A glutamate on a helix of tubulin-specific chaperone A, from the yeast family Debaryomycetaceae, lies within reach of several polar side chains of a designed nanobody. Around it, the target offers more acids, a few basic residues and small hydrophobic patches. All the structures and binding outcomes here come from computation, not measurement.

Target sequence: MGPSPLQIKVNALKRLIKEEKLSKQEVAEQEQHINQMKANNADEYELKKQIQVLEESQRMVPEVTKKVAEYRQALKEFLDSYKGDEDVTEAKELL

Starting nanobody: EVQLVESGGGLVQTGGSLRLSCTASGSISSFYRMGWYRQVPGTQYELVAGISRNGRTYYEDSVKGRFTISRDNAKNTLYLQMNSLKPEDTGMYYCAGFDPVLSDDSWGQGTQVTVSS

Computed backbone of the complex, before any changes:
Amino acid sequence: MGPSPLQIKVNALKRLIKEEKLSKQEVAEQEQHINQMKANNADEYELKKQIQVLEESQRMVPEVTKKVAEYRQALKEFLDSYKGDEDVTEAKELL
Amino acid sequence: EVQLVESGGGLVQTGGSLRLSCTASGSISSFYRMGWYRQVPGTQYELVAGISRNGRTYYEDSVKGRFTISRDNAKNTLYLQMNSLKPEDTGMYYCAGFDPVLSDDSWGQGTQVTVSS
């Protein structure tokens, strides 16, 4: 049996919440990497390249956060009109 | 429209190894993150391992030290080296690519991994 419309929305939101967490973790890890490079007197050109990588990672976080908010709102609207008999506990916990 | 095709699954005994491959029809460097997900039927998809455009990797705790994700951008291929396999690793493994600016995730069709006692 394939996933229900409710389960599709729950699964998509859960994936995006995980991606948001990973995106934030990536920023933190890159910041640490850059700090270690500075402590080791890394070449200035190589340091600039890693700062550009950090900036890309930083730009991605708000985009993922926006997607999470959009999918959370869509799930909320789905639940407001939901009249089925599936267990909605997990879906409500994601709101 | 990037298509992802997994291969390398199969039946192995406990303690064995498998190498999964995921070949893309286009450039994998366009994805912000790629990863391997697994699912036992009737359960949720779990992210097993991921790799970001900048090369940083992520692993689920249960596979750390046993699995290694890597990619070859020139071949547009993502890999998962799975060592010291356990029956709990049994599942359908999917390759996926994600970019938050692009609208949709890309997913493969899956490859079955079965680990026998």
């Amino acid at each position: 049996m394939g996933p229900s419309p409710l389960q599709i929305k729950v699964n998509a939101l859960k994936r995006l919440i995980k991606e948001e967490k990973l995106s934030k973790q990536e920023v933190a890890e890159q910041e640490q990497h850059i700090n270690q490079m500075k402590a080791n007197n890394a070449d200035e050109y190589e340091l600039k390249k890693q700062i550009q990588v950090l900036e890309e990672s930083q730009r991605m976080v708000p985009e993922v956060t926006k997607k999470v908010a959009e999918y959370r709102q869509a799930l909320k609207e789905f639940l407001d009109s939901y009249k089925g008999d599936e267990d909605v506990t997990e879906a409500k916990e994601l709101l | 429209e990037v298509q992802l095709v997994e291969s390398g699954g199969g039946l192995v005994q406990t303690g064995g190894s498998l190498r999964l491959s995921c070949t893309a029809s286009g450039s994998i460097s366009s994805f912000y993150r790629m990863g391997w997900y697994r699912q036992v039927p009737g359960t949720q998809y779990e992210l097993v391992a991921g790799i970001s455009r900048n090369g940083r990797t992520y692993y689920e705790d249960s596979v750390k030290g046993r699995f290694t994700i890597s990619r070859d951008n020139a071949k547009n291929t993502l890999y998962l080296q799975m060592n010291s396999l356990k029956p709990e690793d049994t599942g359908m493994y999917y390759c996926a690519g994600f970019d938050p600016v692009l609208s949709d995730d890309s997913w493969g069709q899956g490859t079955q991994v079965t680990v026998s006692s």

Numbering runs sequentially along each chain, with no antibody scheme. That glutamate is the target's E26, initially contacted by the binder's Y32 and R33 in the CDR1 loop and S52 and N54 in CDR2. Each step mutates the incumbent, the best design so far. Mutated positions always belong to the binder, and the residues they touch to the target.

## Step 1: Positions 56 and 58

CDR2 takes R to G at position 56 and Y to K at position 58. The arginine contacts E29 and Q30, while the tyrosine rests on L22. The pair likely disfavors complex formation. Lysine keeps L22 and forms a salt bridge to E29, but glycine makes no lasting contact, a loss that may outweigh the gain.

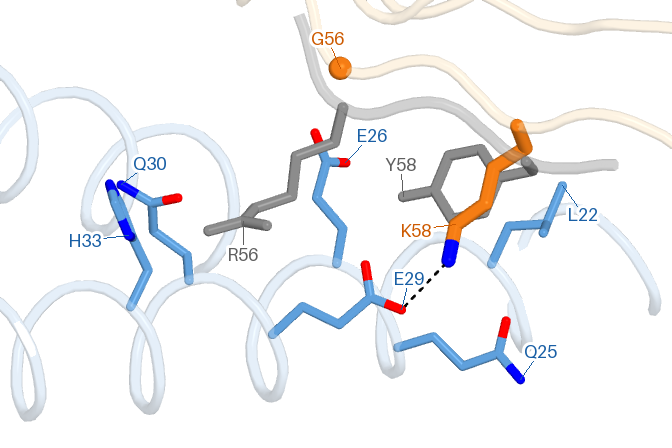
R56G and Y58K near target L22, E29 and Q30, with old side chains gray, new ones orange and target residues blue. Each close-up shows one of several predicted models, with close polar atoms joined by dashes; the discussion ignores those that don't recur across predictions.

## Step 2: Position 33

The mutation is R to K at position 33, where arginine pairs with E19 and E26 and hydrogen-bonds to S23. It leaves the predicted hold looser than the incumbent's. Both salt bridges survive, but the S23 bond goes. Arginine's broad, branched tip may fit here better than a single amine.

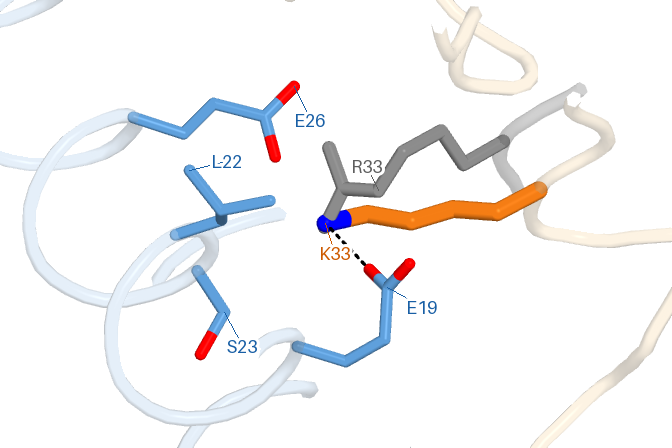
R33K with target E19, S23 and E26.

## Step 3: Position 58

Y to D at position 58 replaces the ring lying on L22. This weakens the modelled association. Aspartate still touches L22, but a small acid probably covers it poorly and sits uneasily near the target's glutamates.

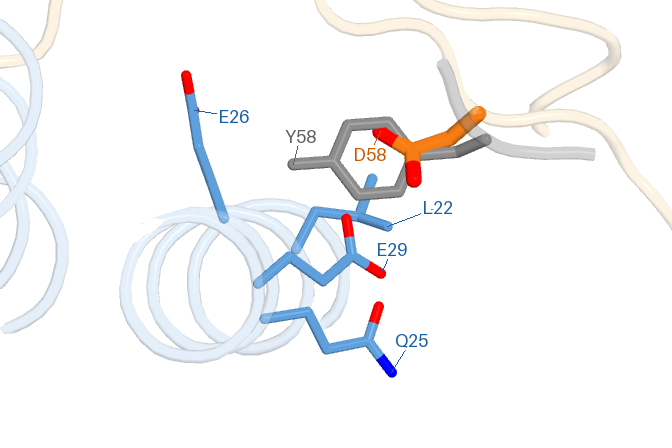
Y58D with target L22, E26 and E29.

## Step 4: Positions 52 and 58

S to Y at position 52 replaces a hydrogen-bond donor to E26, and Y to V at position 58 shrinks the side chain on L22. Together they likely disfavor binding. The new tyrosine merely leans on E26, valine loses contact, and the binder's R33 loses its E26 salt bridge. Crowding around that glutamate may contribute.

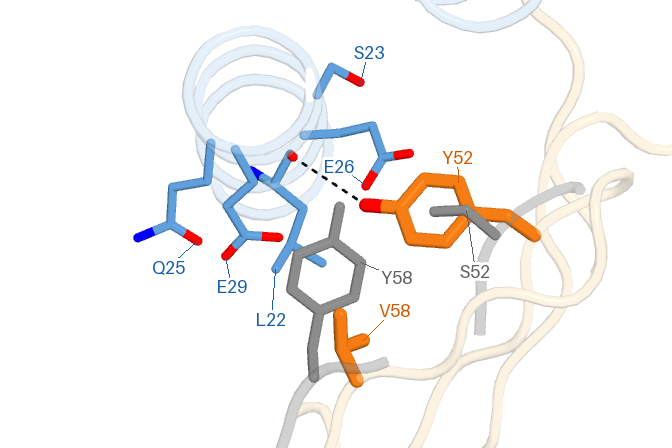
S52Y and Y58V with target L22 and E26.

## Step 5: Positions 54 and 58

N to E at position 54 changes a residue that bonds to E26 and touches V53, while Y to F at position 58 keeps a ring for L22. The computed grip loosens. Phenylalanine preserves the packing, but the glutamate lands near E56, making charge repulsion the likelier cause.

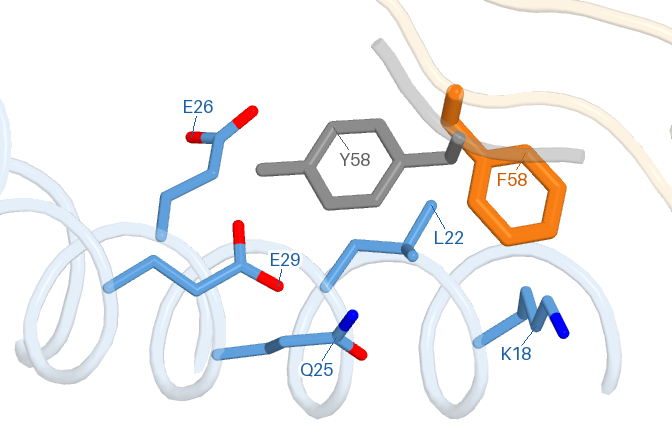
Y58F with target K18 and L22.

## Step 6: Positions 56 and 98

R to F at position 56 removes the arginine on E29 and Q30. In CDR3, F to H at position 98 replaces a ring touching L16, E19 and V64. The predicted association strengthens, and this becomes the incumbent. F56 lies across Q25, E26 and E29, plausibly using their nonpolar stems, while H98 packs against R15 and hydrogen-bonds to it. Either mutation could be responsible.

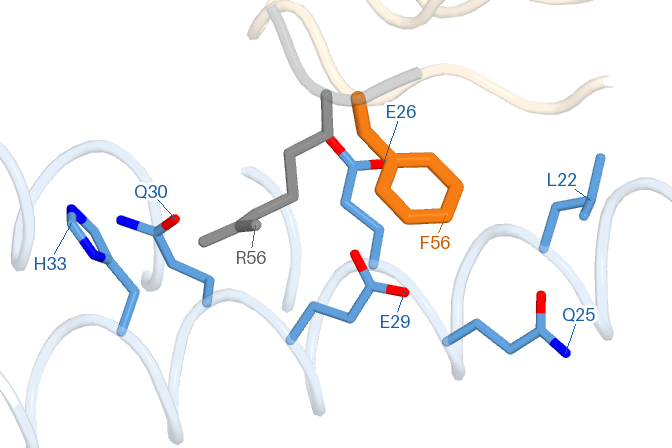
R56F with target Q25, E26 and E29.

## Step 7: Position 32

Y to K at position 32 replaces a tyrosine that bonds to E26 and packs against E26, E56 and M60. This likely disfavors the complex strongly. Lysine keeps only M60. Even among acids, a positive charge seems a poor substitute for the ring and hydroxyl.

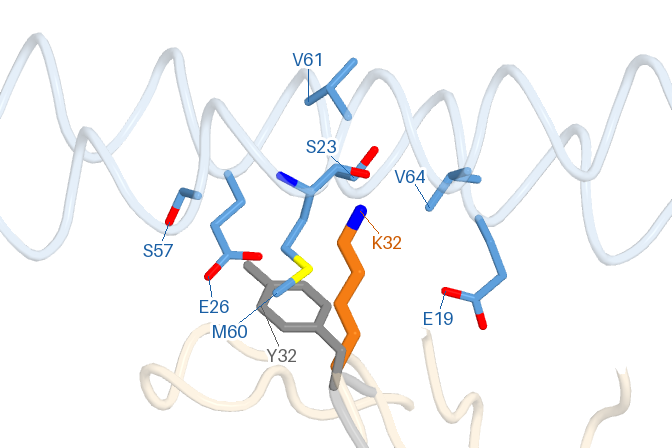
Y32K with target E26 and M60.

## Step 8: Position 53

In CDR2, R to Y at position 53 changes the salt-bridge partner of E56. The modelled hold becomes much looser. Tyrosine packs on E56 and hydrogen-bonds to it, but cannot balance its charge, which appears to matter here.

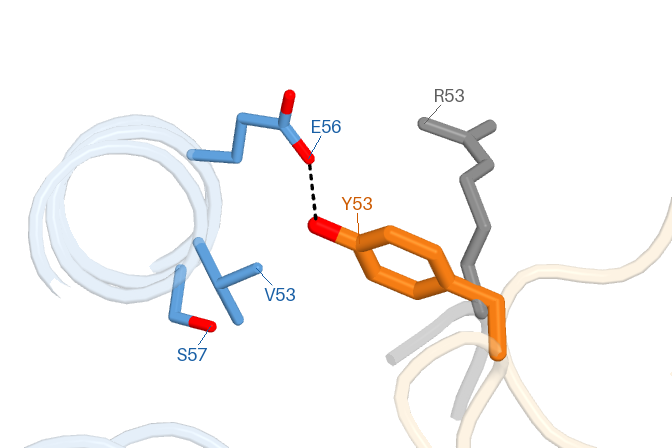
R53Y with target V53, E56 and S57.

## Step 9: Positions 54 and 101

N to D at position 54 alters a residue now touching V53 and bonding to E56. In CDR3, V to L at position 101 enlarges one resting on E63. The computed association weakens sharply. Leucine keeps its contact, while aspartate sits close to both E26 and E56, again suggesting repulsion.

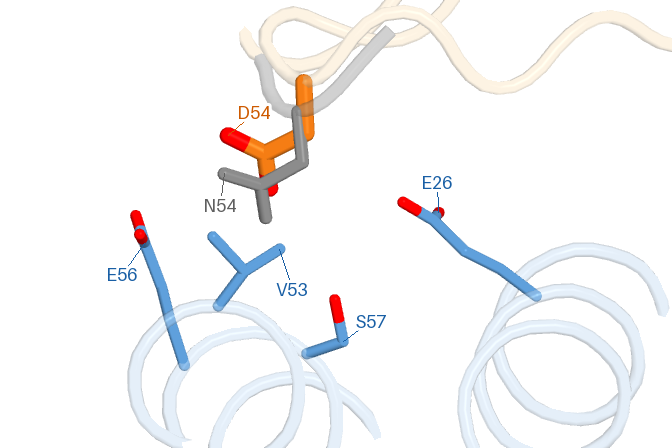
N54D with target E26, V53 and E56.

## Step 10: Positions 53 and 54

R to S at position 53 and N to G at position 54 shorten two partners of E56, the latter also touching V53. The pair likely disfavors complex formation. Both new residues only graze the target. The missing salt bridge is a plausible cause, though the two effects are not separated.

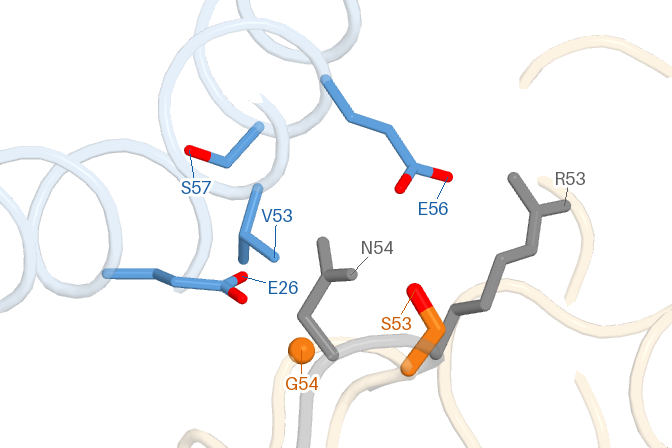
R53S and N54G with target E26, V53 and E56.

## Step 11: Positions 52 and 54

S to T at position 52 adds a methyl to the serine bonding to E26, and N to R at position 54 replaces the asparagine on V53 and E56. The predicted hold is far looser. Arginine gains a salt bridge to E56, but threonine scarcely reaches E26. This corner may have little room for extra bulk.

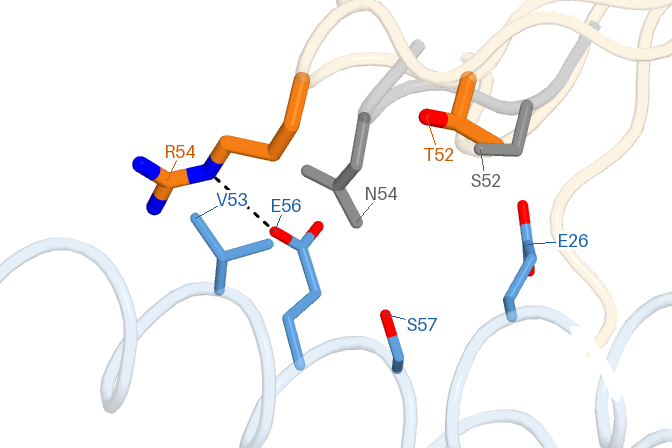
S52T and N54R with target E26, V53 and E56.

## Step 12: Positions 33 and 100

R to L at position 33 replaces the arginine that pairs with E19 and E26 and touches L22. In CDR3, P to R at position 100 replaces a proline on E63 and V64. The modelled association weakens greatly, and the binder shifts on the target. Leucine touches only E19 and the new arginine finds no stable partner, so either could be costly.

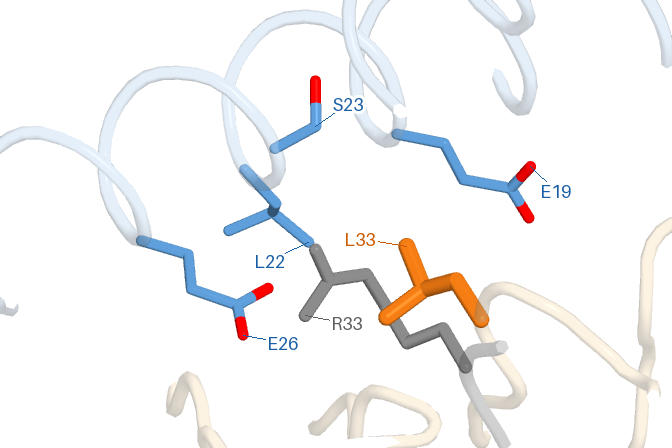
R33L with target E19, L22 and E26.

## Step 13: Position 32

Y to S at position 32 keeps a hydroxyl but removes the ring spanning E26, E56 and M60. This likely disfavors binding. Serine only brushes E19 and M60, apparently too short to carry its hydroxyl to E26.

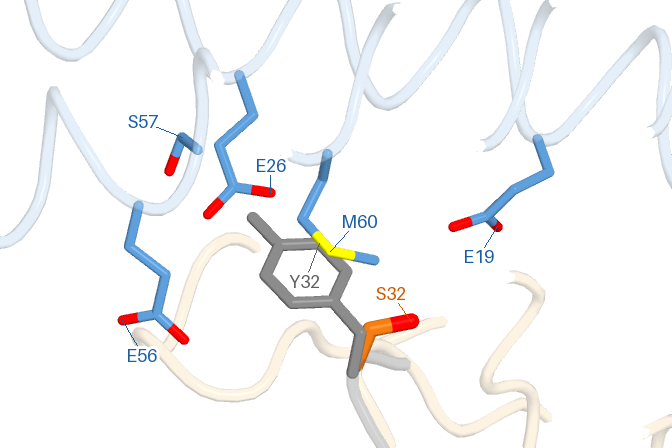
Y32S with target E19, E26 and M60.

## Step 14: Positions 32 and 101

Y to H at position 32 puts a smaller ring in place of the tyrosine on E26, E56 and M60, and V to D at position 101 replaces the valine on E63. The computed grip loosens markedly. Histidine bonds to E19 instead of E26 and keeps M60. Aspartate makes no lasting contact and the binder's P100 leaves E63 and V64, perhaps because the two acids repel.

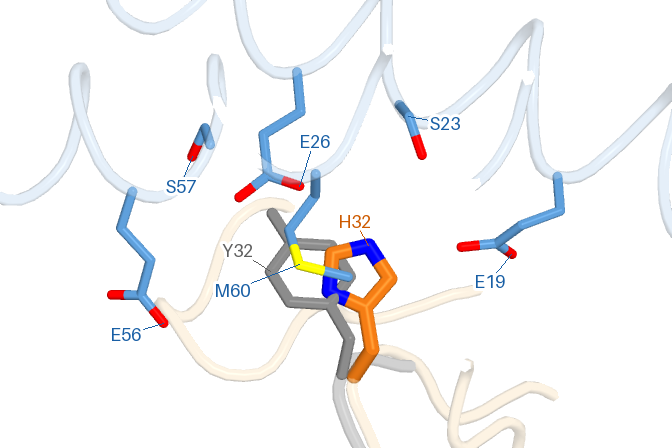
Y32H with target E19, E26 and M60.

## Step 15: Position 33

R to L at position 33 now comes alone, replacing the salt-bridge partner of E19 and E26. The predicted association weakens greatly. Leucine just packs on E19, and the binder's H98 loses R15. This mutation is enough for a large loss, probably because it leaves two acids without their counter-charge.

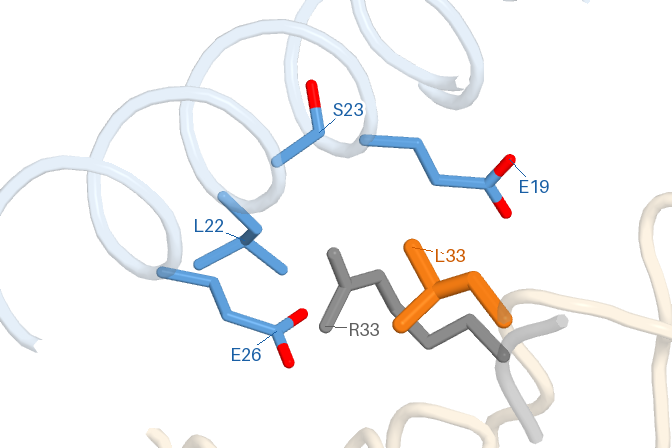
R33L with target E19, S23 and E26.

## Step 16: Position 101

V to K at position 101 replaces the valine resting on E63. This likely favors complex formation, and the design becomes the incumbent. Lysine hardly touches E63, but the backbones of the binder's P100 and L102 now hydrogen-bond to K67, while its R33 gives up the E19 salt bridge. The benefit may come from a resettled loop or longer-range attraction.

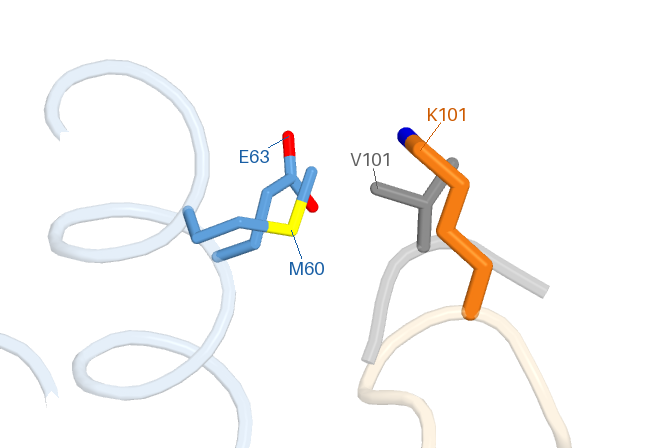
V101K with target M60 and E63.

## Step 17: Position 99

In CDR3, D to S at position 99 changes an aspartate that only grazes K67. The modelled hold is looser. Serine has no regular partner, and contacts elsewhere are both gained and lost, offering no clear explanation.

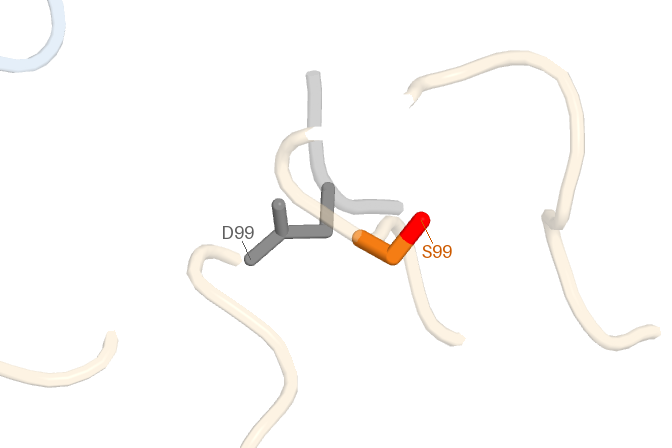
D99S, with no target residue close enough to draw.

## Step 18: Positions 30 and 54

S to I at position 30 changes a CDR1 residue with no lasting target contact, and N to G at position 54 removes the side chain on V53 and E56. The computed association strengthens, making this the incumbent. Isoleucine stays off the target and glycine just skims V53, so contacts do not explain the gain. An effect on loop shape is possible.

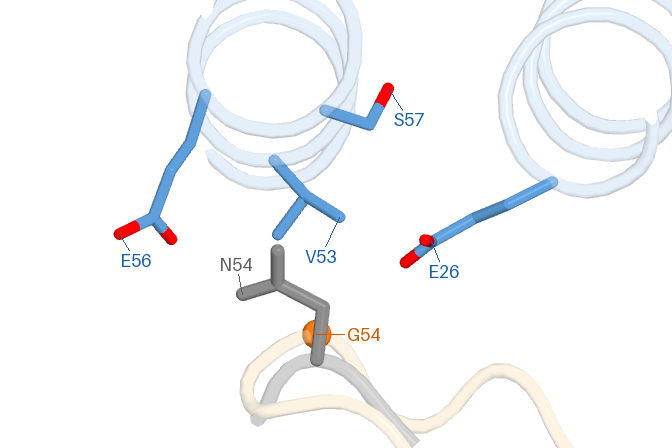
N54G with target E26, V53 and E56.

## Step 19: Positions 58 and 100

Y to W at position 58 enlarges a ring that bonds to K18 and packs on K18 and L22. P to R at position 100 replaces the proline on M60, E63 and V64, whose backbone bonds to K67. The pair likely disfavors the complex strongly. Tryptophan keeps the packing without the hydrogen bond, while arginine only brushes E56 and M60. Losing proline's compact fit may be the greater cost.

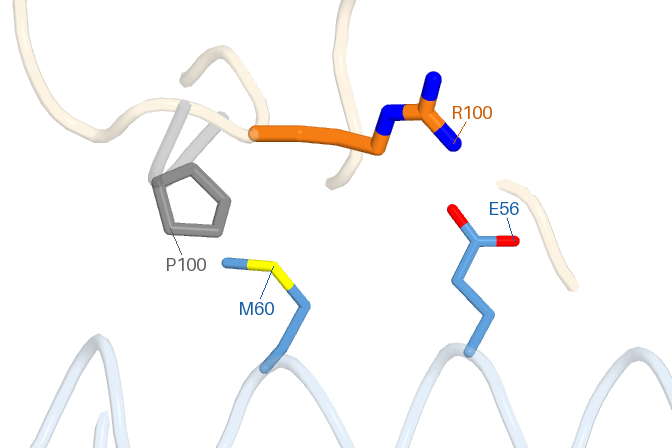
P100R with target E56 and M60, the old binder laid onto the new pose.

## What the target wants

The best design comes from step 18 and carries S30I, N54G, R56F, F98H and V101K. It is predicted to bind far better than the starting nanobody, with a confidently modelled interface.

Final nanobody: EVQLVESGGGLVQTGGSLRLSCTASGSISIFYRMGWYRQVPGTQYELVAGISRGGFTYYEDSVKGRFTISRDNAKNTLYLQMNSLKPEDTGMYYCAGHDPKLSDDSWGQGTQVTVSS

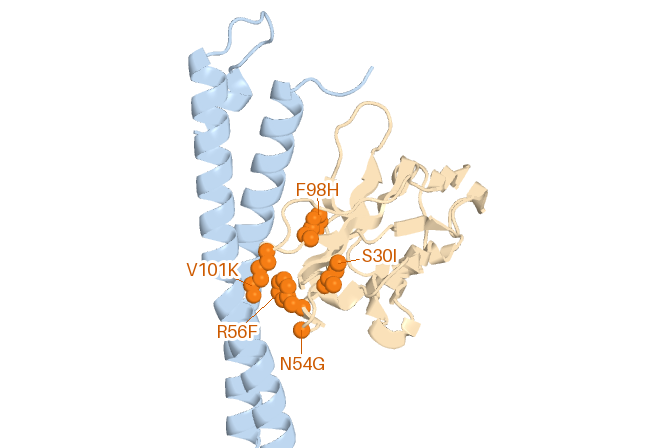
The final complex, with the target pale blue, the binder pale orange and side chains that differ from the start as orange spheres.

The predictions favor surrounding the target's E26 with the binder's Y32, R33 and S52: a tyrosine that also covers M60, an arginine for the salt bridge, and a small hydrogen-bond donor. A second arginine, at position 53, pairs with the target's E56.

Around that core, they favor rings at binder positions 56 and 58, lying along the target helix from K18 to E29, and a compact proline at 100 against M60, E63 and V64. The binder's H98 and D105 engage R15, and its CDR3 backbone meets K67. Lysine at 101 and aspartate at 99 are preferred despite little direct contact. F56, H98, I30 and G54 arrive in pairs, so their individual worth is uncertain.

The predictions argue against replacing Y32, R33 or R53, adding bulk at 52, or placing acids at 54, 58 or 101, near the target's glutamates. Adding positive charge is no general remedy on this acidic surface, where shape and reach appear to count as well.